# Designing a minibinder for a DinB-like domain-containing protein from Sphingobacteriaceae

Target sequence: MSNLLIQNLVKQLQDVQDGDLWLDENFIKKIDTLTPEQALTRPIPDIHSVAEIVSHLLEWRRDCIRKLQGQKSTLTIESNENWRSNNELKQIGWKKLKDDFYASQYHLIRLIEIRDDAFLAQECGTYTFQALLEGMIHHDLYHLGQIGISIKLLKVHGLLK

Starting binder: SLTDEEYALLLQFQAQIILFMVEEYEDAEELGFDEEILEEFLEIVREKLRAKGISEENIDIILDYLTLFAPDFFRMIDEYR

Computed backbone of the complex, before any changes:
């Protein structure tokens, strides 16, 4: 049976991570070579650091994975894990955070690539699994753009060439 | 009518409007629908689709769909703030 919707979701999740988006950007291109100082510095006080954004993306992706596995999820916008502080992220370490972020996308892909399109129509709380996964792709793209802005600001302030 | 491959491309470009719009705004707090930025994105899409050999008729269908539904996708961006 054809799994065209699943295949398209998998392709988009792969492309945003390390593939060829039509705009020649992906997470690995943007963040892989950042030093811990670059990743953990807010470019200005009101703009999240790259590490804060990556942690935010990671936690919501983990929440998505829990939902796909039938597990209870309690992550909310009020949770500390939604936006961990830079001090907490310094203790975790940029390399570990980055590696966990990369691995989480491949974990998500492995969970969905074995499904068929009928699975996407099933309900997950108040929305379908299709809506959940499309939302994860949109969330990735939104924050990839914000990471780009943060990197531009780091260059302006002399923390990145 | 679009082929399955052309529909998959439509879905990919539909999602990537988000990235383009965020990158074009210097102040993310002011994100919203902007027709001039959408037109810039649509010209990129047209060039990419031509490079893949898609007919002008099907390119126009794809661009019309993107134009029609772009405002709905930008309203979703508020949920990510």
């Amino acid at each position: 049976m054809s799994n065209l919707l699943i295949q398209n979701l998998v392709k988009q999740l792969q492309d945003v991570q390390d593939g060829d988006l039509w705009l020649d950007e992906n997470f690995i291109k943007k963040i892989d070579t950042l030093t811990p100082e670059q990743a953990l510095t807010r470019p200005i006080p009101d703009i999240h650091s790259v590490a804060e954004i990556v942690s935010h993306l990671l936690e919501w992706r983990r929440d998505c994975i829990r939902k796909l596995q039938g597990q209870k999820s309690t992550l909310t916008i009020e949770s500390n894990e939604n936006w961990r502080s830079n001090n907490e992220l310094k203790q975790i370490g940029w390399k570990k955070l980055k590696d966990d972020f990369y691995a989480s996308q491949y974990h998500l892909i492995r969970l969905i690539e074995i499904r068929d399109d009928a699975f996407l129509a099933q309900e997950c709380g108040t929305y379908t699994f299709q809506a959940l996964l499309e939302g994860m792709i949109h969330h990735d793209l939104y924050h990839l753009g914000q990471i780009g802005i943060s990197i531009k600001l780091l260059k302006v302030h002399g923390l990145l060439k | 009518s679009l082929t399955d491959e052309e529909y998959a491309l439509l879905l990919q470009f539909q999602a990537q409007i988000i990235l383009f719009m965020v990158e074009e705004y210097e102040d993310a707090e002011e994100l919203g629908f902007d027709e001039e930025i959408l037109e810039e994105f649509l010209e990129i899409v047209r060039e990419k689709l031509r490079a893949k050999g898609i007919s002008e008729e099907n390119i126009d269908i794809i661009l019309d769909y993107l134009t029609l539904f772009a405002p709905d996708f930008f309203r979703m961006i508020d949920e990510y703030r």

All structures and binding effects described here are computed, and none has been measured.

## Mutant 1

What does D4N, which removes a charge from the binder's first helix, do to the starting design?

Result: Predicted binding is weaker, so the starting design remains the incumbent, the best so far. Asp4 and Asn4 both rest against target Leu4, so the local contact explains little. Farther away, binder Leu9, Gln12 and Lys52 lose contact with target Trp22, which may outweigh new contacts from binder Ala8 and Ile44.

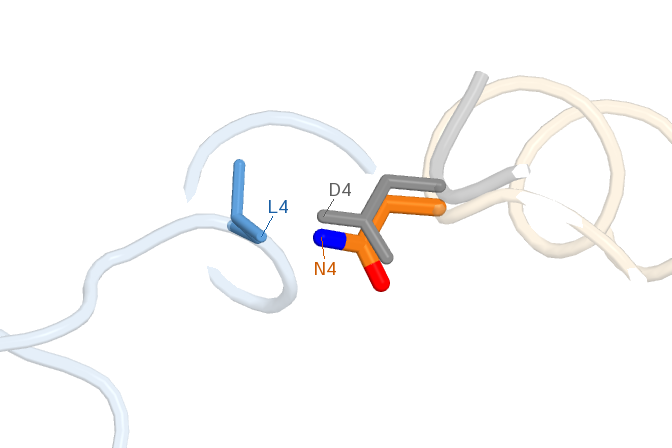
D4N beside target Leu4, with the old side chain in gray, the new one in orange and target residues in blue. Each close-up shows one of several predicted models, with close polar atoms joined by dashes; only those that persist from model to model count as bonds in the text.

## Mutant 2

How does L19F, an aromatic ring midway along the first helix, compare?

Result: The mutant is predicted to bind better and becomes the incumbent. Binder Leu19 lies against target Leu23, Leu141 and Leu144. Phe19 keeps these partners and also reaches Glu25, Lys30 and Gly145, suggesting that the ring fills this largely hydrophobic site more completely. Binder Glu23 also gains a salt bridge to target Lys30.

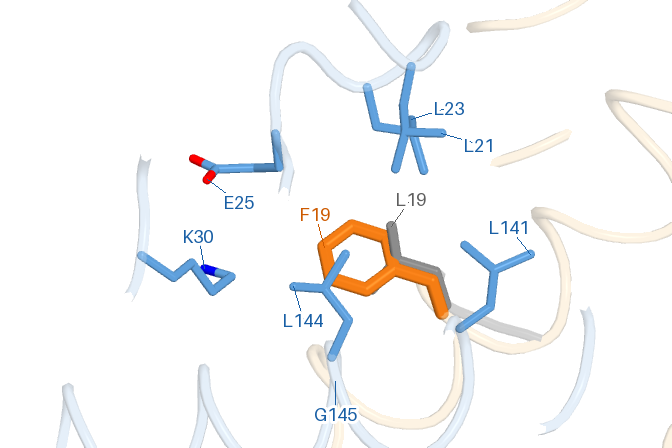
L19F among target Leu23, Glu25, Lys30, Leu141, Leu144 and Gly145.

## Mutant 3

What follows from combining D4E, V22R, E23G and Y80L?

Result: The modelled interaction gets much weaker, and the edits are dropped. The mutant cannot be placed reliably, so only the old contacts offer clues. Binder Val22 sits against target Tyr142, Gly145 and Gln146, where arginine may be too long. Glycine at binder position 23 removes the salt bridge to target Lys30 and could loosen the helix. Neither effect can be separated from the other edits.

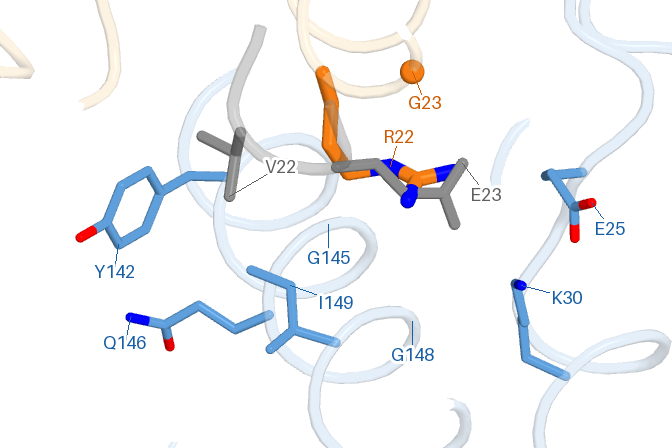
V22R and E23G near target Lys30, Tyr142, Gly145, Gln146 and Gly148.

## Mutant 4

How does the binder fare with A8L, Q12E and F13L in the first helix and A28P in the following loop?

Result: Predicted binding is stronger, and all four edits carry forward. Binder Leu8 settles against target Asn8, which alanine only grazes. Binder Glu12 keeps glutamine's hydrogen bond to Asn8, loses the one to target Trp22 and gains a salt bridge to target Lys11, despite the like charge of nearby Asp15. Binder Leu13 touches Trp22 as phenylalanine does, and Pro28 newly brushes target Gln146 and Ile149. Charge pairing and fuller packing are plausible gains, but no edit is tested alone.

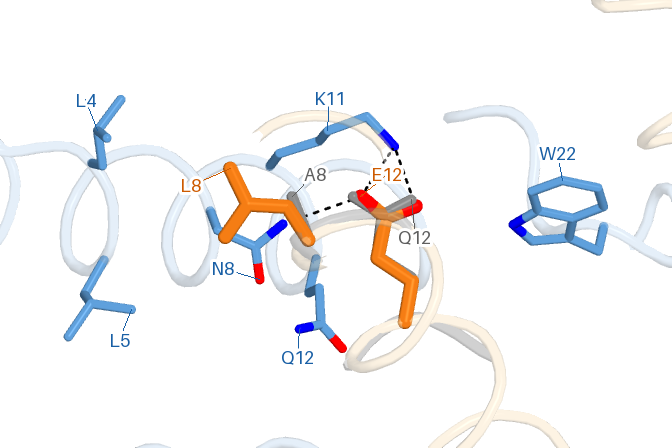
Q12E and A8L near target Asn8, Lys11, Gln12 and Trp22.

## Mutant 5

What is the effect of F20L, a smaller hydrophobic side chain in the first helix?

Result: This edit is predicted to be harmful and is not kept. Both side chains meet target Leu23, but binder Ile44 loses that partner. Binder Leu9 also leaves target Trp22, although Val45 gains it. The Phe20 ring may help organize the packing of the first two helices against this target loop.

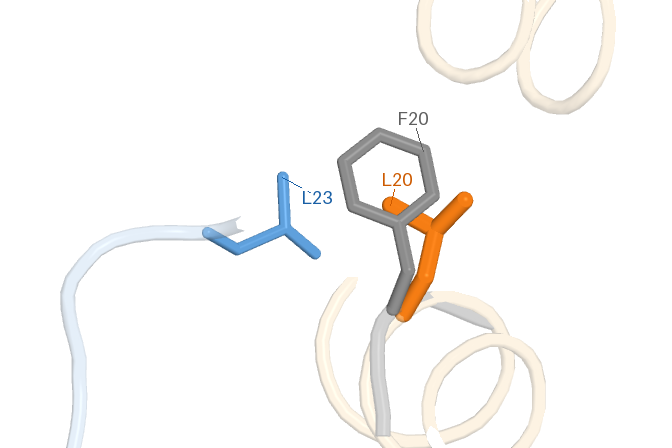
F20L beside target Leu23.

## Mutant 6

What happens when L9W puts a large ring early in the first helix?

Result: The modelled interaction gets stronger, making this the new incumbent. Binder Trp9 lies against target Trp22, as leucine does, but probably offers it a broader surface. Binder Glu12 now hydrogen-bonds to Trp22, and binder Leu8 reaches target Leu4.

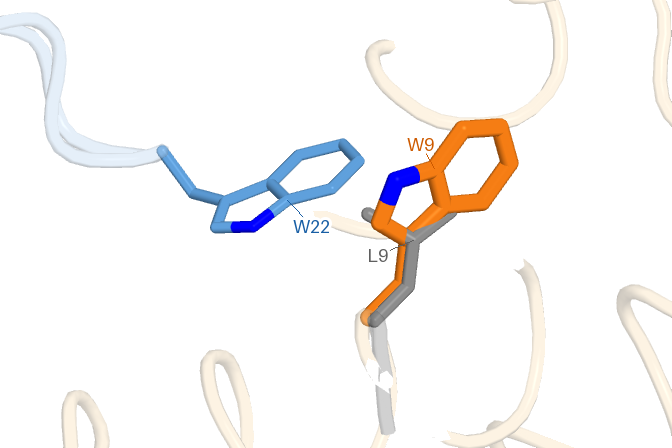
L9W beside target Trp22.

## Mutant 7

How do Q16L in the first helix and K48Y in the second perform together?

Result: The pair is predicted to bind far worse, and the incumbent stays. No dependable arrangement of the complex emerges. Binder Gln16 and Lys48 both hydrogen-bond to the backbone of target Trp22, and Lys48 forms a salt bridge with target Asp24. Leucine cannot make that hydrogen bond and tyrosine lacks the charge, so either loss could matter.

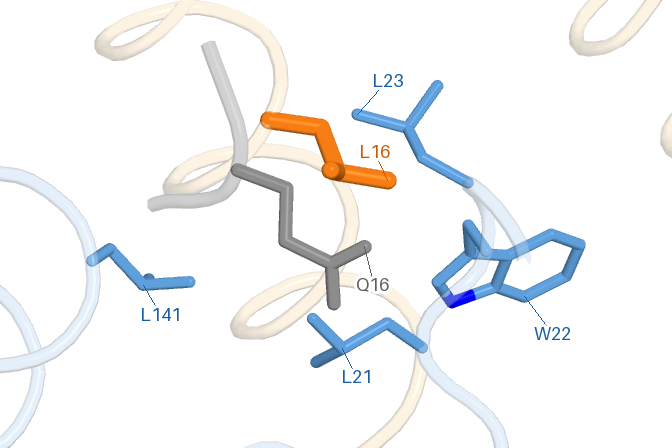
Q16L laid onto the earlier design's pose, near target Leu21, Trp22, Leu23 and Leu141.

## Mutant 8

What does A15R, in the middle of the first helix, do?

Result: Predicted binding is much weaker, so alanine stays. Binder Ala15 lightly touches target Gln12, Ile137, His138 and Leu141. The mutant's position is uncertain, but a long, charged side chain probably cannot fit this enclosed, partly hydrophobic spot. Light contact need not mean spare room.

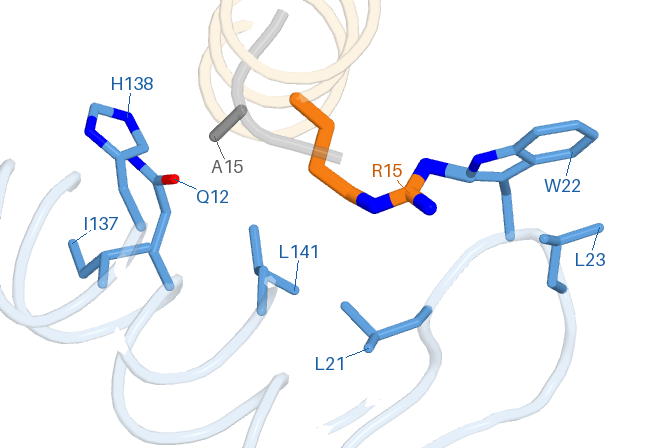
A15R among target Gln12, Ile137, His138 and Leu141.

## Mutant 9

What comes of pairing L8Y with Q16R in the first helix?

Result: Together they are predicted to be very harmful, and neither is kept. Binder Leu8 contacts target Leu4 and Asn8, while Gln16 fits among target Leu21, Trp22 and Leu141. Arginine can donate hydrogen bonds but may be too long and charged for those surroundings. Without a trustworthy model of the complex, crowding by Tyr8 remains possible too.

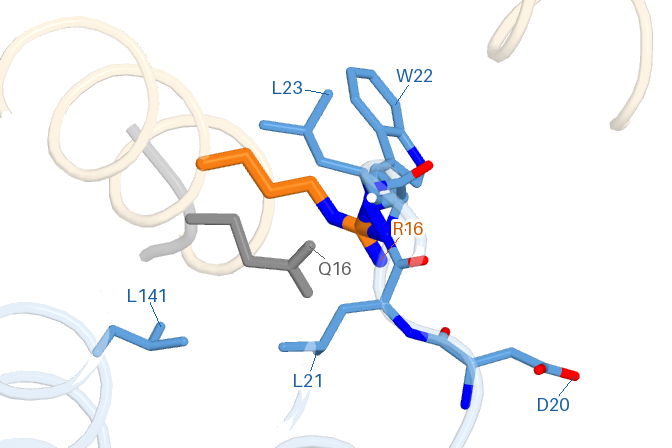
Q16R near target Asp20, Leu21, Trp22 and Leu141.

## Mutant 10

How do two loop prolines, L31P and E79P, affect the design?

Result: The mutant is predicted to bind better and takes over as the incumbent. Binder position 31 only skims target Tyr142 before and after, and position 79 has no lasting target contact. Binder Glu29 gains target Ile47, while Leu8 and Tyr80 lose target Leu4 and His138, respectively. These shifts do not explain the gain, though proline may stiffen one or both loops.

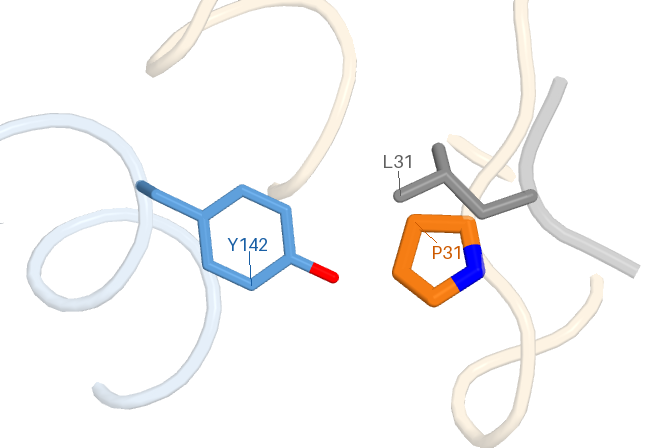
L31P beside target Tyr142.

## Mutant 11

What if A15R is combined with K52R in the second helix?

Result: The modelled interaction gets far weaker, with no credible placement, and the incumbent stands. Binder Lys52 lies against target Trp22, and arginine preserves its charge. Crowding at binder position 15 is the likelier cause, since A15R alone is predicted to be very harmful.

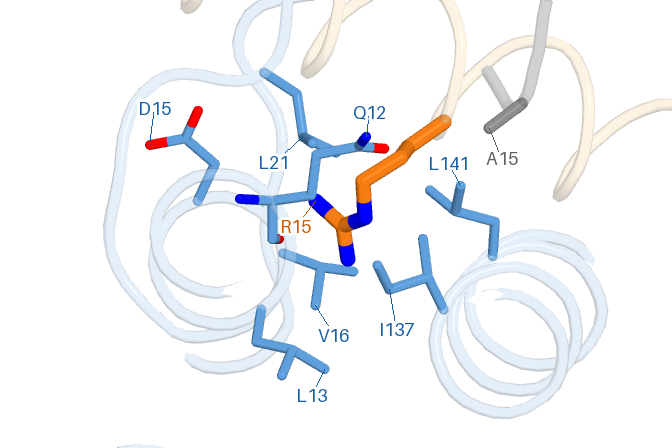
A15R laid onto the earlier design's pose, near target Gln12, Asp15, Ile137 and Leu141.

## Mutant 12

How does K52R fare alongside the loop edit E29V?

Result: Predicted binding is about the same, and neither edit is adopted. Binder Arg52 keeps lysine's contact with target Trp22. Binder Glu29 touches target Ile47 near the like charge of Asp46, whereas Val29 removes that repulsion and touches Asp46 instead. The trade may be even, and the tolerance of Arg52 further implicates A15R in mutant 11.

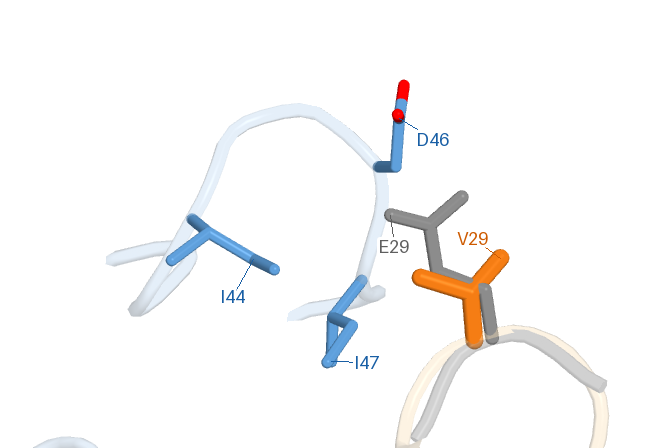
E29V near target Ile44, Asp46 and Ile47.

## Mutant 13

What is the combined effect of E12F, E24K, I44R and Y80Q?

Result: This mutant is predicted to bind much worse and is set aside, with its geometry unresolved. Binder Phe12 cannot reproduce glutamate's bonds to target Asn8, Lys11 and Trp22. Binder Lys24 replaces the salt bridge to target Lys152 with a potential repulsion, and binder Arg44 puts charge where isoleucine meets target Leu23. Any of these could contribute, as could Y80Q beside target His139.

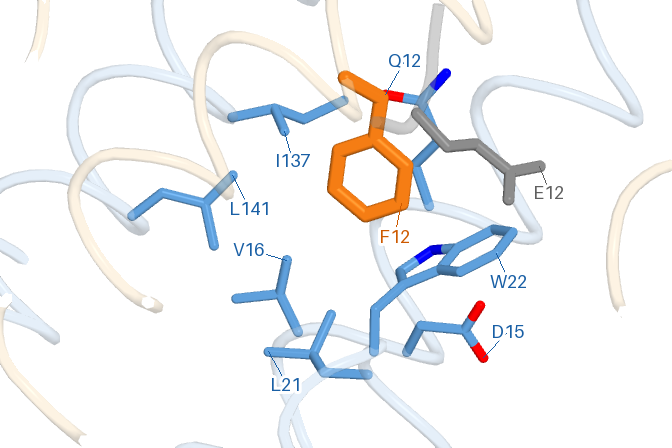
E12F near target Gln12, Asp15, Leu21 and Trp22.

## Mutant 14

What does E24L, late in the first helix, do by itself?

Result: The edit is predicted to be very harmful, so glutamate stays. Binder Glu24 forms a salt bridge with target Lys152, which leucine cannot make. Although the mutant has no reliable bound structure, this suggests that the charge pair matters, consistent with mutant 13.

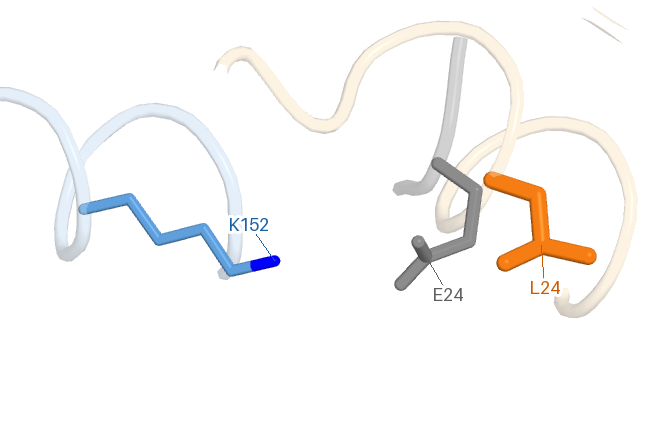
E24L beside target Lys152.

## Mutant 15

How does the set A15R, F19V, E23G and R81A compare?

Result: Predicted binding is far weaker, and the incumbent holds. A15R could suffice to explain why no convincing complex forms. In addition, binder Val19 shrinks the side chain against target Leu23, Leu141 and Leu144, Gly23 forfeits the salt bridge to target Lys30, and Ala81 shortens the terminal residue touching target Tyr142. Their separate costs are unknown.

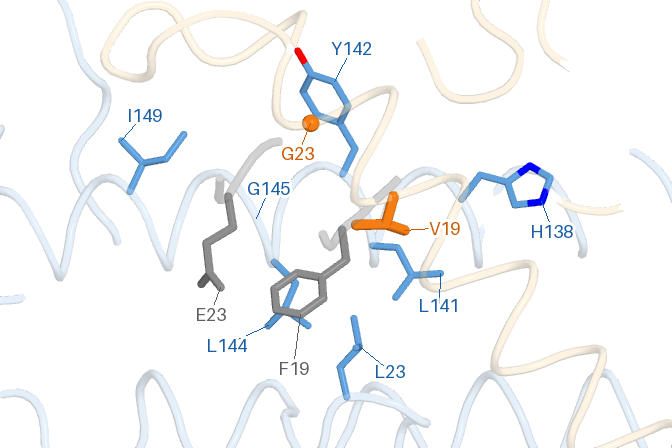
F19V and E23G laid onto the earlier design's pose, near target Leu23, Leu141, Leu144 and Gly145.

## Mutant 16

What does A15R do alone, now that the binder carries Pro31 and Pro79?

Result: Again the modelled interaction gets much weaker, and the edit is rejected. Binder Ala15 still sits close to target Gln12, Ile137, His138 and Leu141, and the mutant again lacks a dependable placement. The distant prolines apparently create no room for arginine.

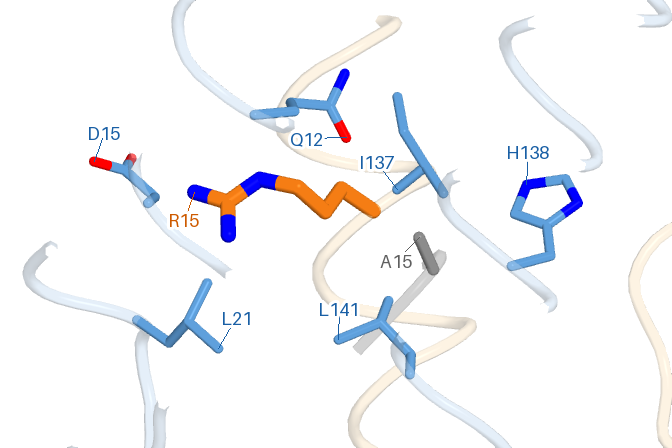
A15R near target Gln12, Ile137, His138 and Leu141.

## Mutant 17

What happens with Y80R, in the binder's tail?

Result: The edit is predicted to be harmless but brings no gain, so it is not kept. Binder Tyr80 contacts target Gly135 and His139, with backbone hydrogen bonds to His139 and His143. Arg80 instead only brushes target His56, Ile77, Asn82 and Trp83. The tyrosine's contacts therefore seem dispensable.

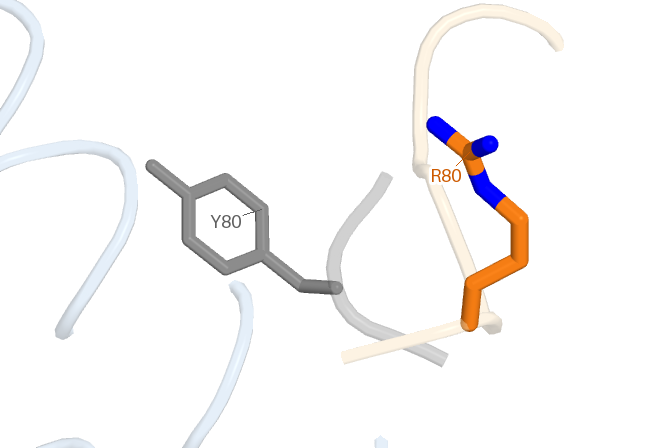
Y80R with the old binder laid onto the new pose, where no target residue is close enough to be drawn.

## The final design

Mutant 10 is the best overall and is predicted to bind far better than the start, with a confidently modelled interface. It carries A8L, L9W, Q12E, F13L, L19F, A28P, L31P and E79P.

Final sequence: SLTDEEYLWLLELQAQIIFFMVEEYEDPEEPGFDEEILEEFLEIVREKLRAKGISEENIDIILDYLTLFAPDFFRMIDPYR

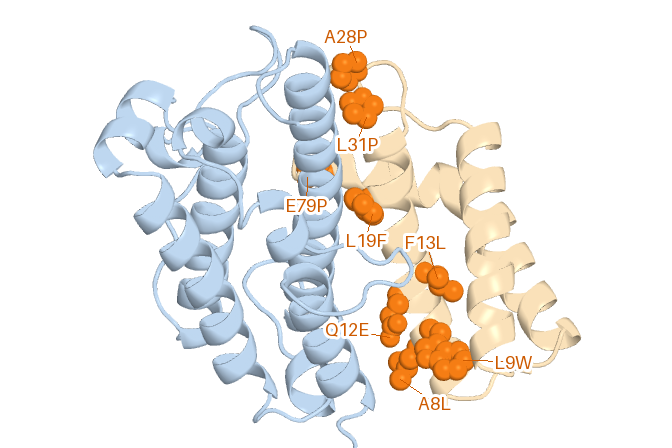
The whole final complex, with the target in pale blue, the binder in pale orange and side chains that differ from the start as orange spheres.

## What this target wants

The predictions favor a first helix that carries most of the interface, supported by the second. Aromatic side chains suit binder position 9 against target Trp22, position 19 against Leu23, Leu141 and Leu144, and position 20 against Leu23. Binder Ile18 and Val22 add hydrophobic contact with target Tyr142.

Around this packing, the predictions favor matched polar groups, most clearly binder Glu24 opposite target Lys152. Evidence from combined edits also supports binder Glu12 near target Lys11, Glu23 near Lys30, and Gln16 and Lys48 bonding to the Trp22 backbone. The loop prolines at binder positions 31 and 79 are predicted to help as a pair, while positions 29, 52 and 80 tolerate the substitutions in mutants 12 and 17.

The predictions argue for keeping binder position 15 small, and against putting arginine there, removing the negative charge at position 24 or 4, or shrinking Phe20 to leucine.